The target is 4a-hydroxytetrahydrobiopterin dehydratase from Ignavibacteriota.

Target sequence: MSLLDKSELDKYSTEIKGWDFFDKKIFKEFVFKNFSDALSFTLQVGIESEKKDHHPDICLHSWNKVNITLSTHSQGGITKKDIELAKIIDEL

Starting nanobody, numbered sequentially along the chain: QVQLVESGGGSVQAGGSLRLSCAASGNISSFSVMGWFRQAPGKEREGVAALMVSIGKPYYADSVKGRFTVSLDNAKNTVYLQMNSLKPEDTALYYCAARPPDKGGRLGSTGAWDYWGQGTQVTVSA

Structure prediction before any mutation:
Amino acid sequence: MSLLDKSELDKYSTEIKGWDFFDKKIFKEFVFKNFSDALSFTLQVGIESEKKDHHPDICLHSWNKVNITLSTHSQGGITKKDIELAKIIDEL
Amino acid sequence: QVQLVESGGGSVQAGGSLRLSCAASGNISSFSVMGWFRQAPGKEREGVAALMVSIGKPYYADSVKGRFTVSLDNAKNTVYLQMNSLKPEDTALYYCAARPPDKGGRLGSTGAWDYWGQGTQVTVSA
């Protein structure tokens, strides 16, 4: 597991739709119909994160919105683990 | 029509401080991210800071971490860049930028942003 280089970051920024890449992190805001759907999504993200032993910042806010921020703290930036989990989160 | 107008630029000695403002003519809550860029003579425009508008979460380029602070005043529809401990290498034309929801991308890249101000000059002398 190693930090992604510039060319890899450029490639992945077009592969995973809607994720912002900045400050050695990737992040995306998800918007739902209601609080129940947002809360359900939040919990599903938590479950998948535990399975991968890779834990994002998860912020349920404004009753129907969930902000997800991923980075690999031990490496000080973005790795393939962040990209892989982002892809899983996009499918939920 | 969205317009972004920067102000607060000027000249300062190294170690000094400046506060830039970016006033938006439209409803600032309609953007997902607002940010600050800078362009020094002979260099490409580079991302300096970004602010996730909905939660007020800031992000910074490594070159400015600990020295610059981005913030939002919803009541004034304005984003600020507080620049402390300024260095001569911070000399640049500073731009405010904004992006609507659902775009994504490399926020350090100019192509990720839809709306731009005209820029305000910051000059830091040794």

All the structures described here, and every gain, loss or lack of change in binding, are computed estimates rather than measurements.

The first trial is Y59R/G108I. In the nanobody's CDR2, Tyr59 packs against the target's Phe22, Asp23, Lys25 and Phe27, while Gly108 in CDR3 grazes Phe21 and Phe22. The pair is predicted to be severely damaging, and no reliable pose emerges. Arginine may be a poor substitute for a ring among phenylalanines, or isoleucine may not fit.

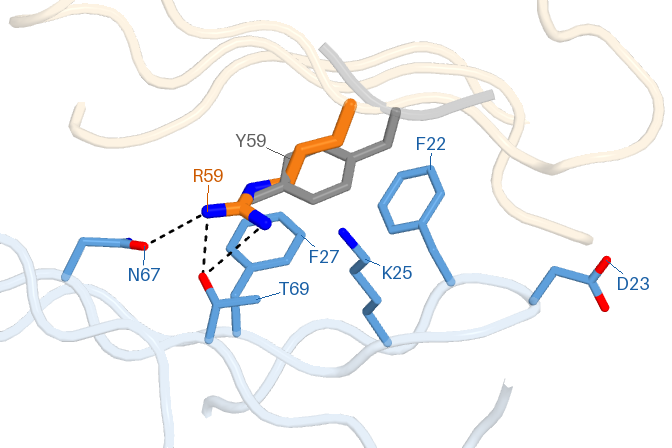
Y59R near the target's Phe22, Asp23, Lys25 and Phe27, with the old side chain gray, the new one orange and target residues blue. In every panel, a dashed line is a polar contact in that particular model; the text follows the consensus of the predictions, so the two can differ.

K57D/R99K alters two charged nanobody residues. Lys57 forms a salt bridge with the target's Asp57 and a hydrogen bond to Thr69, and Arg99 in CDR3 pairs with Asp20. The variant scores below the baseline, still the starting design. Its placement is uncertain, but two facing aspartates could repel, and lysine may not reproduce arginine's reach.

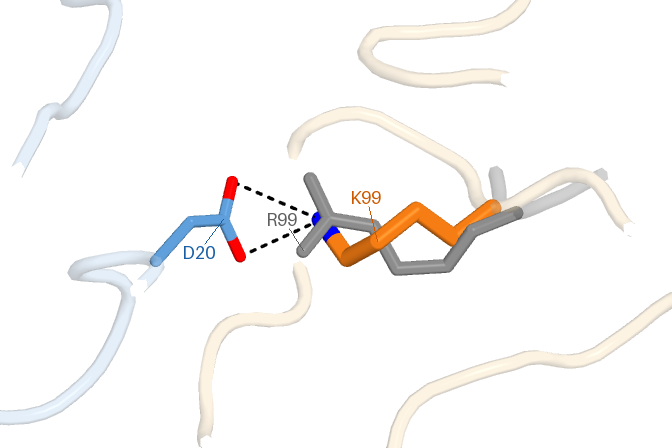
R99K beside the target's Asp20.

V33Y/G105Y replaces CDR1's Val33, which brushes the target's Asp20, and CDR3's Gly105, which hydrogen-bonds backbone to backbone with Trp19 and Phe21. Binding is predicted to weaken sharply. No dependable complex is modelled; either ring could crowd a place where the chains run close.

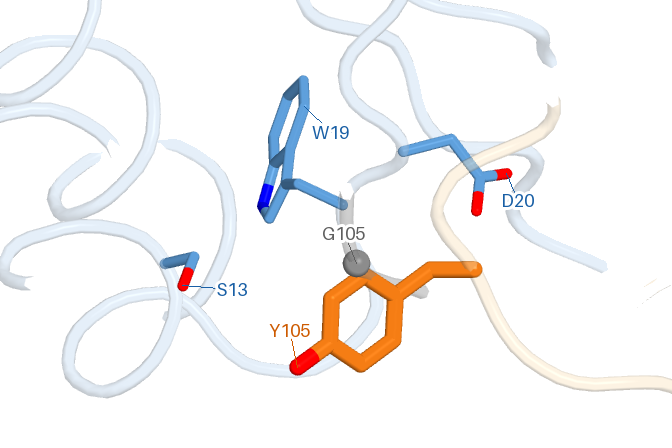
G105Y with the target's Ser13, Trp19 and Asp20.

Next comes A50S/R106S. The nanobody's Ala50 rests on the target's Phe22, while Arg106 lies along Leu9, Ser13 and Phe21 and forms a salt bridge with Asp10. This scores far below the baseline, without a convincing pose. Both serines probably give up nonpolar contact.

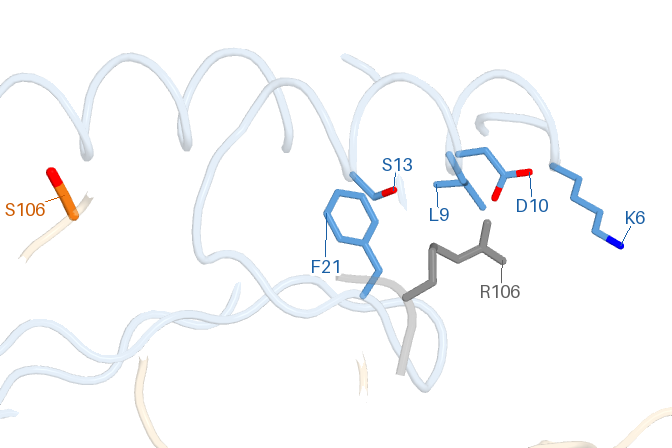
R106S, laid onto the earlier design's pose, near the target's Leu9, Asp10, Ser13 and Phe21.

R106S alone tests the same arginine, which spans the target's helix and Phe21. It is predicted to diminish binding, though less than the pair did, suggesting that A50S carried its own cost. The pose is again unresolved, but serine is presumably too short to cover this patch.

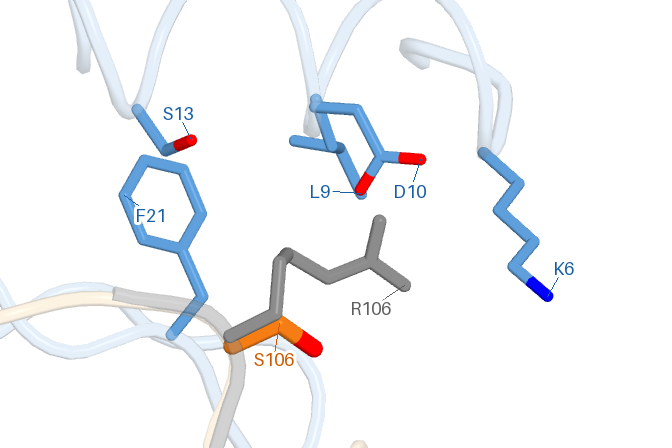
R106S by the target's Leu9, Asp10, Ser13 and Phe21.

A50Y/M52T changes two CDR2 residues, Ala50 on the target's Phe22 and Met52 on Phe27. A steep loss of binding is predicted, with no settled arrangement. Tyrosine may overfill the alanine's space, or threonine may leave Phe27 poorly covered.

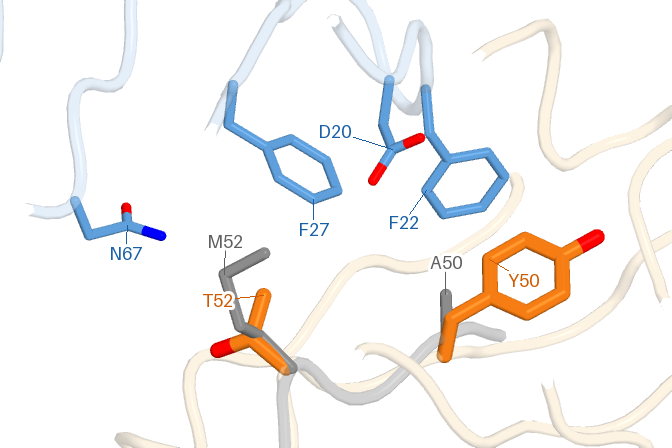
A50Y and M52T near the target's Asp20, Phe22, Phe27 and Asn67.

M52L/I55M replaces that same Met52 along with Ile55, which packs against the target's His61 and Asn67. The combination is predicted to strengthen binding and becomes the baseline. Met55 keeps both partners and adds Cys59, whereas Leu52 leaves Phe27 and only skims Asn67. The nanobody's Lys57 also loses its salt bridge and hydrogen bond, so these appear dispensable. Methionine's longer, flexible chain may suit the strand surface, though the two substitutions cannot be separated.

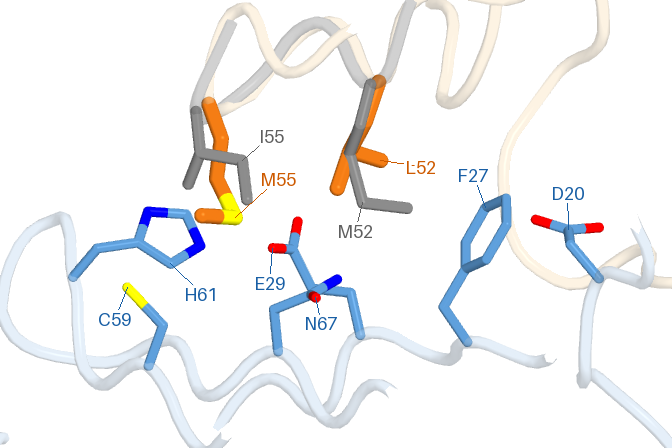
M52L and I55M among the target's Phe27, Cys59, His61 and Asn67.

M55I/K57E swaps out Met55, now on the target's Cys59, His61 and Asn67, and Lys57, now only just reaching Thr69. It scores well below the baseline and cannot be placed with confidence. Isoleucine may lose the extra reach, and glutamate brings negative charge toward the target's Asp57, as aspartate did earlier.

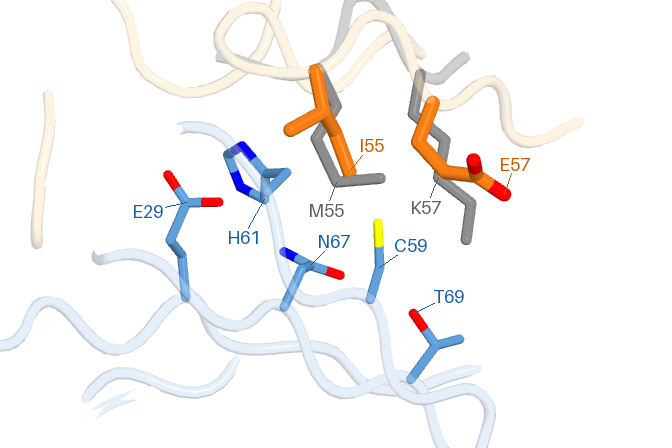
M55I and K57E near the target's Cys59, His61, Asn67 and Thr69.

In L107F/A112G, both sites are in CDR3. Leu107 packs on the target's Asp20, Phe22 and Phe27 and makes a main-chain hydrogen bond with Phe21; Ala112 has no consistent contact. The change is predicted to be highly damaging. With no trustworthy pose, I can only suggest that the ring fits badly or that glycine loosens the loop.

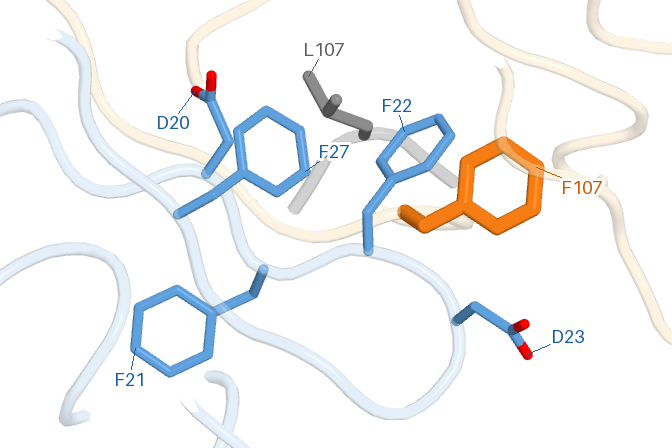
L107F with the target's Asp20, Phe21, Phe22 and Phe27.

G105T/R106T replaces the glycine bonded to the target's Trp19 and Phe21 and the arginine lying against its helix. Predicted binding drops markedly, and the binding mode is undefined. Branching so near the backbone might disturb the pairing, and threonine offers little reach at 106.

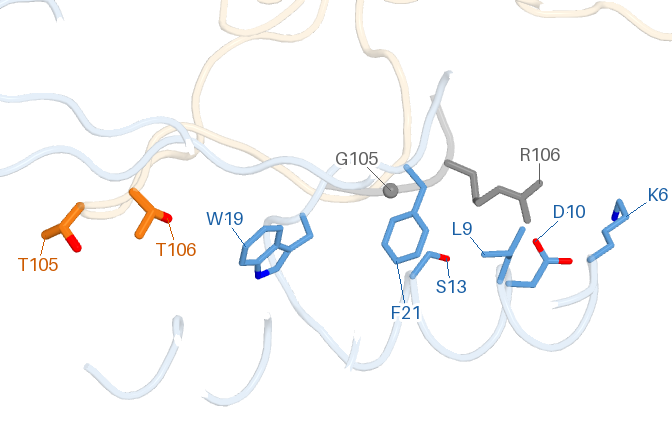
G105T and R106T, laid onto the earlier design's pose, near the target's Leu9, Asp10, Trp19 and Phe21.

G105A/L107F involves both nanobody residues that pair with the backbone of the target's Phe21. It scores far below the baseline, and here there is a pose to read. Ala105 loses the bonds to Trp19 and Phe21, making a backbone bond to Asp20 instead. Phe107 keeps Phe21 and Phe22 but loses Asp20 and Phe27. Elsewhere, Leu52 settles on Asn67 and Tyr59 bonds to Thr69, while Tyr59 and Tyr60 both let go of Asp23. The added bulk seems to shift the nanobody out of its close fit.

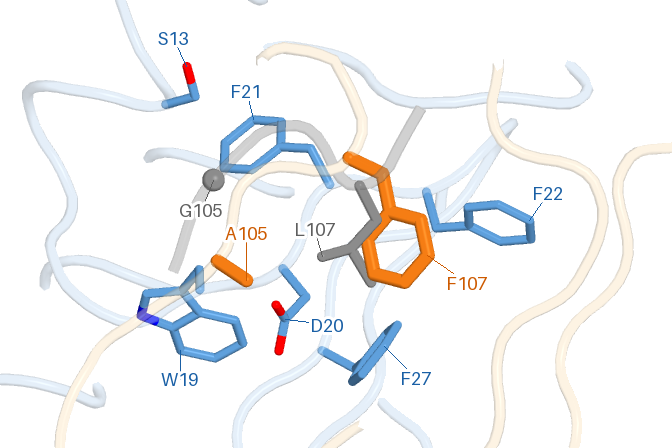
G105A and L107F beside the target's Trp19, Asp20, Phe21, Phe22 and Phe27.

R106L exchanges the arginine that packs on the target's Leu9, Ser13 and Phe21 and pairs with Asp10. The substitution is predicted to boost binding and joins the baseline. Leu106 packs against all four residues, with no salt bridge. Arginine's value therefore probably lay in its hydrocarbon stem, a role leucine fills without carrying a charge against Leu9 and Phe21.

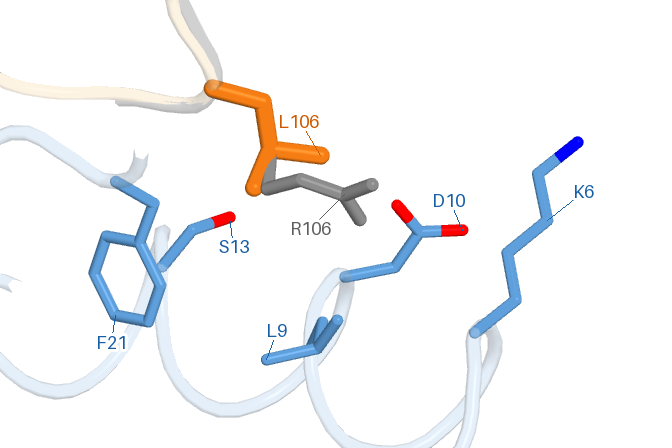
R106L against the target's Leu9, Asp10, Ser13 and Phe21.

L106A shortens the side chain on that same patch of helix and Phe21. Binding is predicted to weaken greatly. Alanine retains only a glancing contact with Phe21, so the position evidently needs enough length to reach the helix as well as nonpolar character.

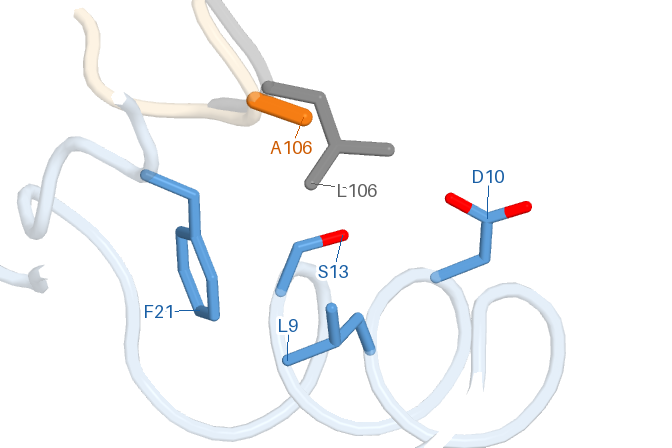
L106A near the target's Leu9, Asp10, Ser13 and Phe21.

G105L/L106F enlarges Gly105, whose backbone in this baseline bonds to the target's Trp19, Asp20 and Phe21, and Leu106 on the helix. The result scores far lower, with no credible pose. Crowding at 105 would fit the earlier trials, so phenylalanine at 106 cannot be judged separately.

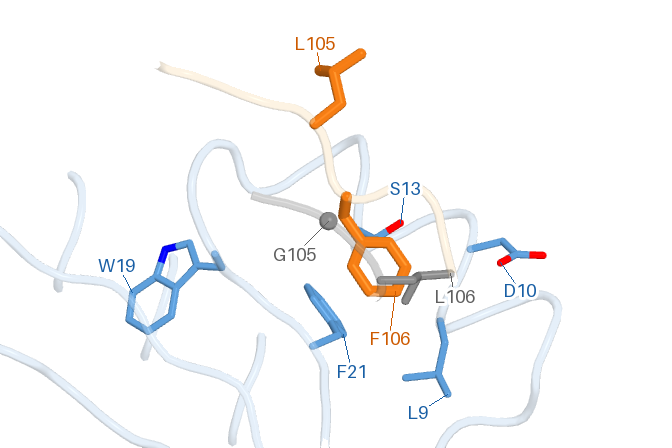
G105L and L106F, laid onto the earlier design's pose, by the target's Leu9, Ser13, Trp19 and Phe21.

Y59N/G105D removes the ring lying on the target's Phe22, Asp23, Lys25 and Phe27, together with the backbone-pairing glycine. This is predicted to diminish binding severely. The complex is poorly defined, but asparagine would cover less surface, and aspartate would bring both bulk and like charge near the target's Asp20.

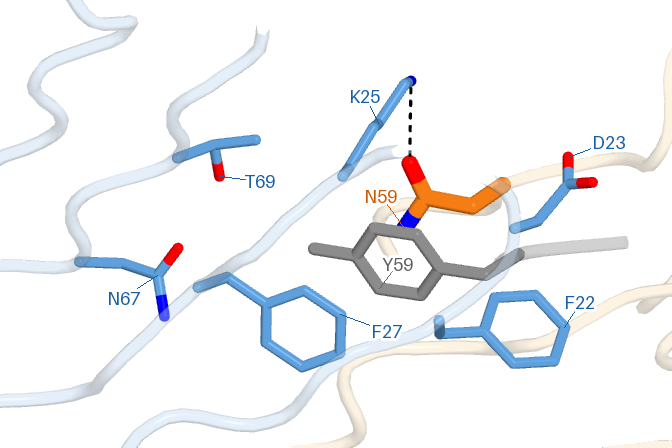
Y59N near the target's Phe22, Asp23, Lys25 and Phe27.

G104N changes a CDR3 glycine that lightly touches the target's Gly18, Trp19 and Asp20. On its own it is predicted to be very damaging, leaving no reliable pose. Such faint contacts do not explain the loss; perhaps the loop needs glycine's backbone freedom to present the next residues.

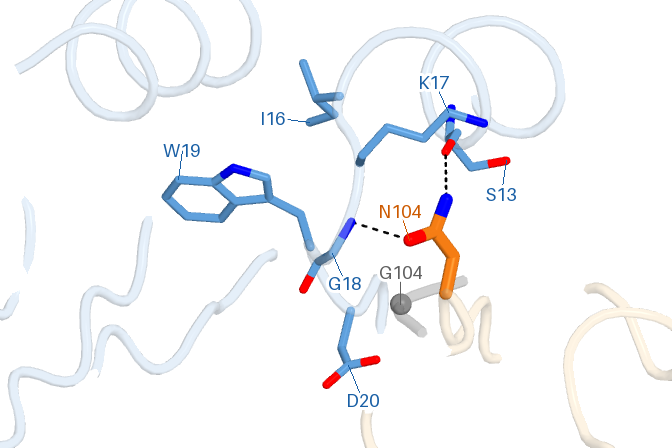
G104N beside the target's Gly18, Trp19 and Asp20.

I28V/V33L alters CDR1, where Ile28 makes no stable target contact and Val33 brushes Asp20. The pair is predicted to be advantageous and is carried forward. Val28 stays clear of the target, Leu33 adds a light touch on Phe27, and the nanobody's Lys65 is no longer close to the like charge of the target's Lys25. These small shifts explain the gain only partly, and neither substitution is tested alone.

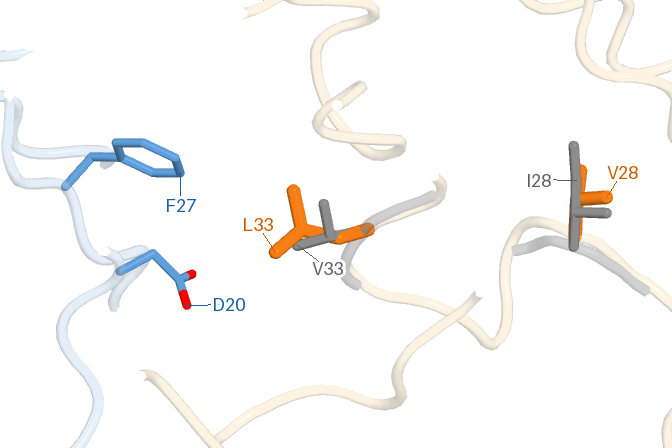
I28V and V33L, with the target's Asp20 and Phe27.

The best design thus carries I28V/V33L/M52L/I55M/R106L. It scores far above the start, and its interface is predicted with confidence.

Final sequence: QVQLVESGGGSVQAGGSLRLSCAASGNVSSFSLMGWFRQAPGKEREGVAALLVSMGKPYYADSVKGRFTVSLDNAKNTVYLQMNSLKPEDTALYYCAARPPDKGGLLGSTGAWDYWGQGTQVTVSA

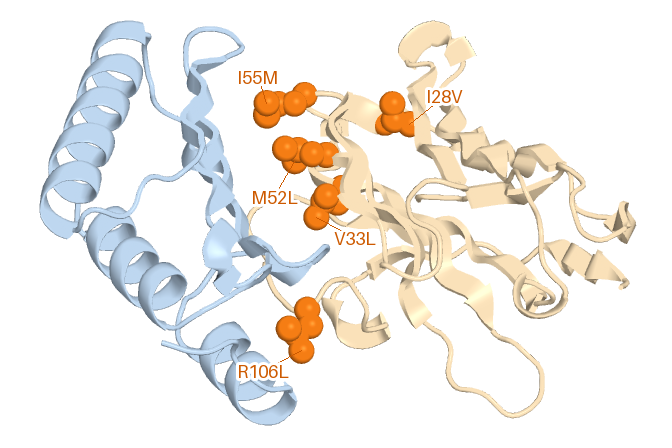
The final complex, with the target pale blue, the nanobody pale orange and side chains that differ from the start as orange spheres.

The predictions favor a binder whose Gly105 and Leu107 pair with the target's backbone at Trp19 and Phe21, with glycine also kept at 104. They favor leucine at 106, bridging Phe21 and the helix at Leu9, Asp10 and Ser13, where nonpolar reach appears to matter more than a salt bridge. The target's Phe22 and Phe27 are best covered by a small Ala50, an aromatic Tyr59 and an aliphatic Leu107, and the patch at Cys59, His61 and Asn67 by Met55, although these preferences rest on paired substitutions.

Around this core, the final model keeps polar links from the nanobody's Arg99 to Asp20, Ser54 to Glu29, Asp62 to Lys24, and both Lys65 and the Tyr60 backbone to Asp23. The predictions argue against short side chains at 106 and, less directly, against any side chain at 105, an acid at 57, a ring at 33, 50 or 107, or losing the ring at 59.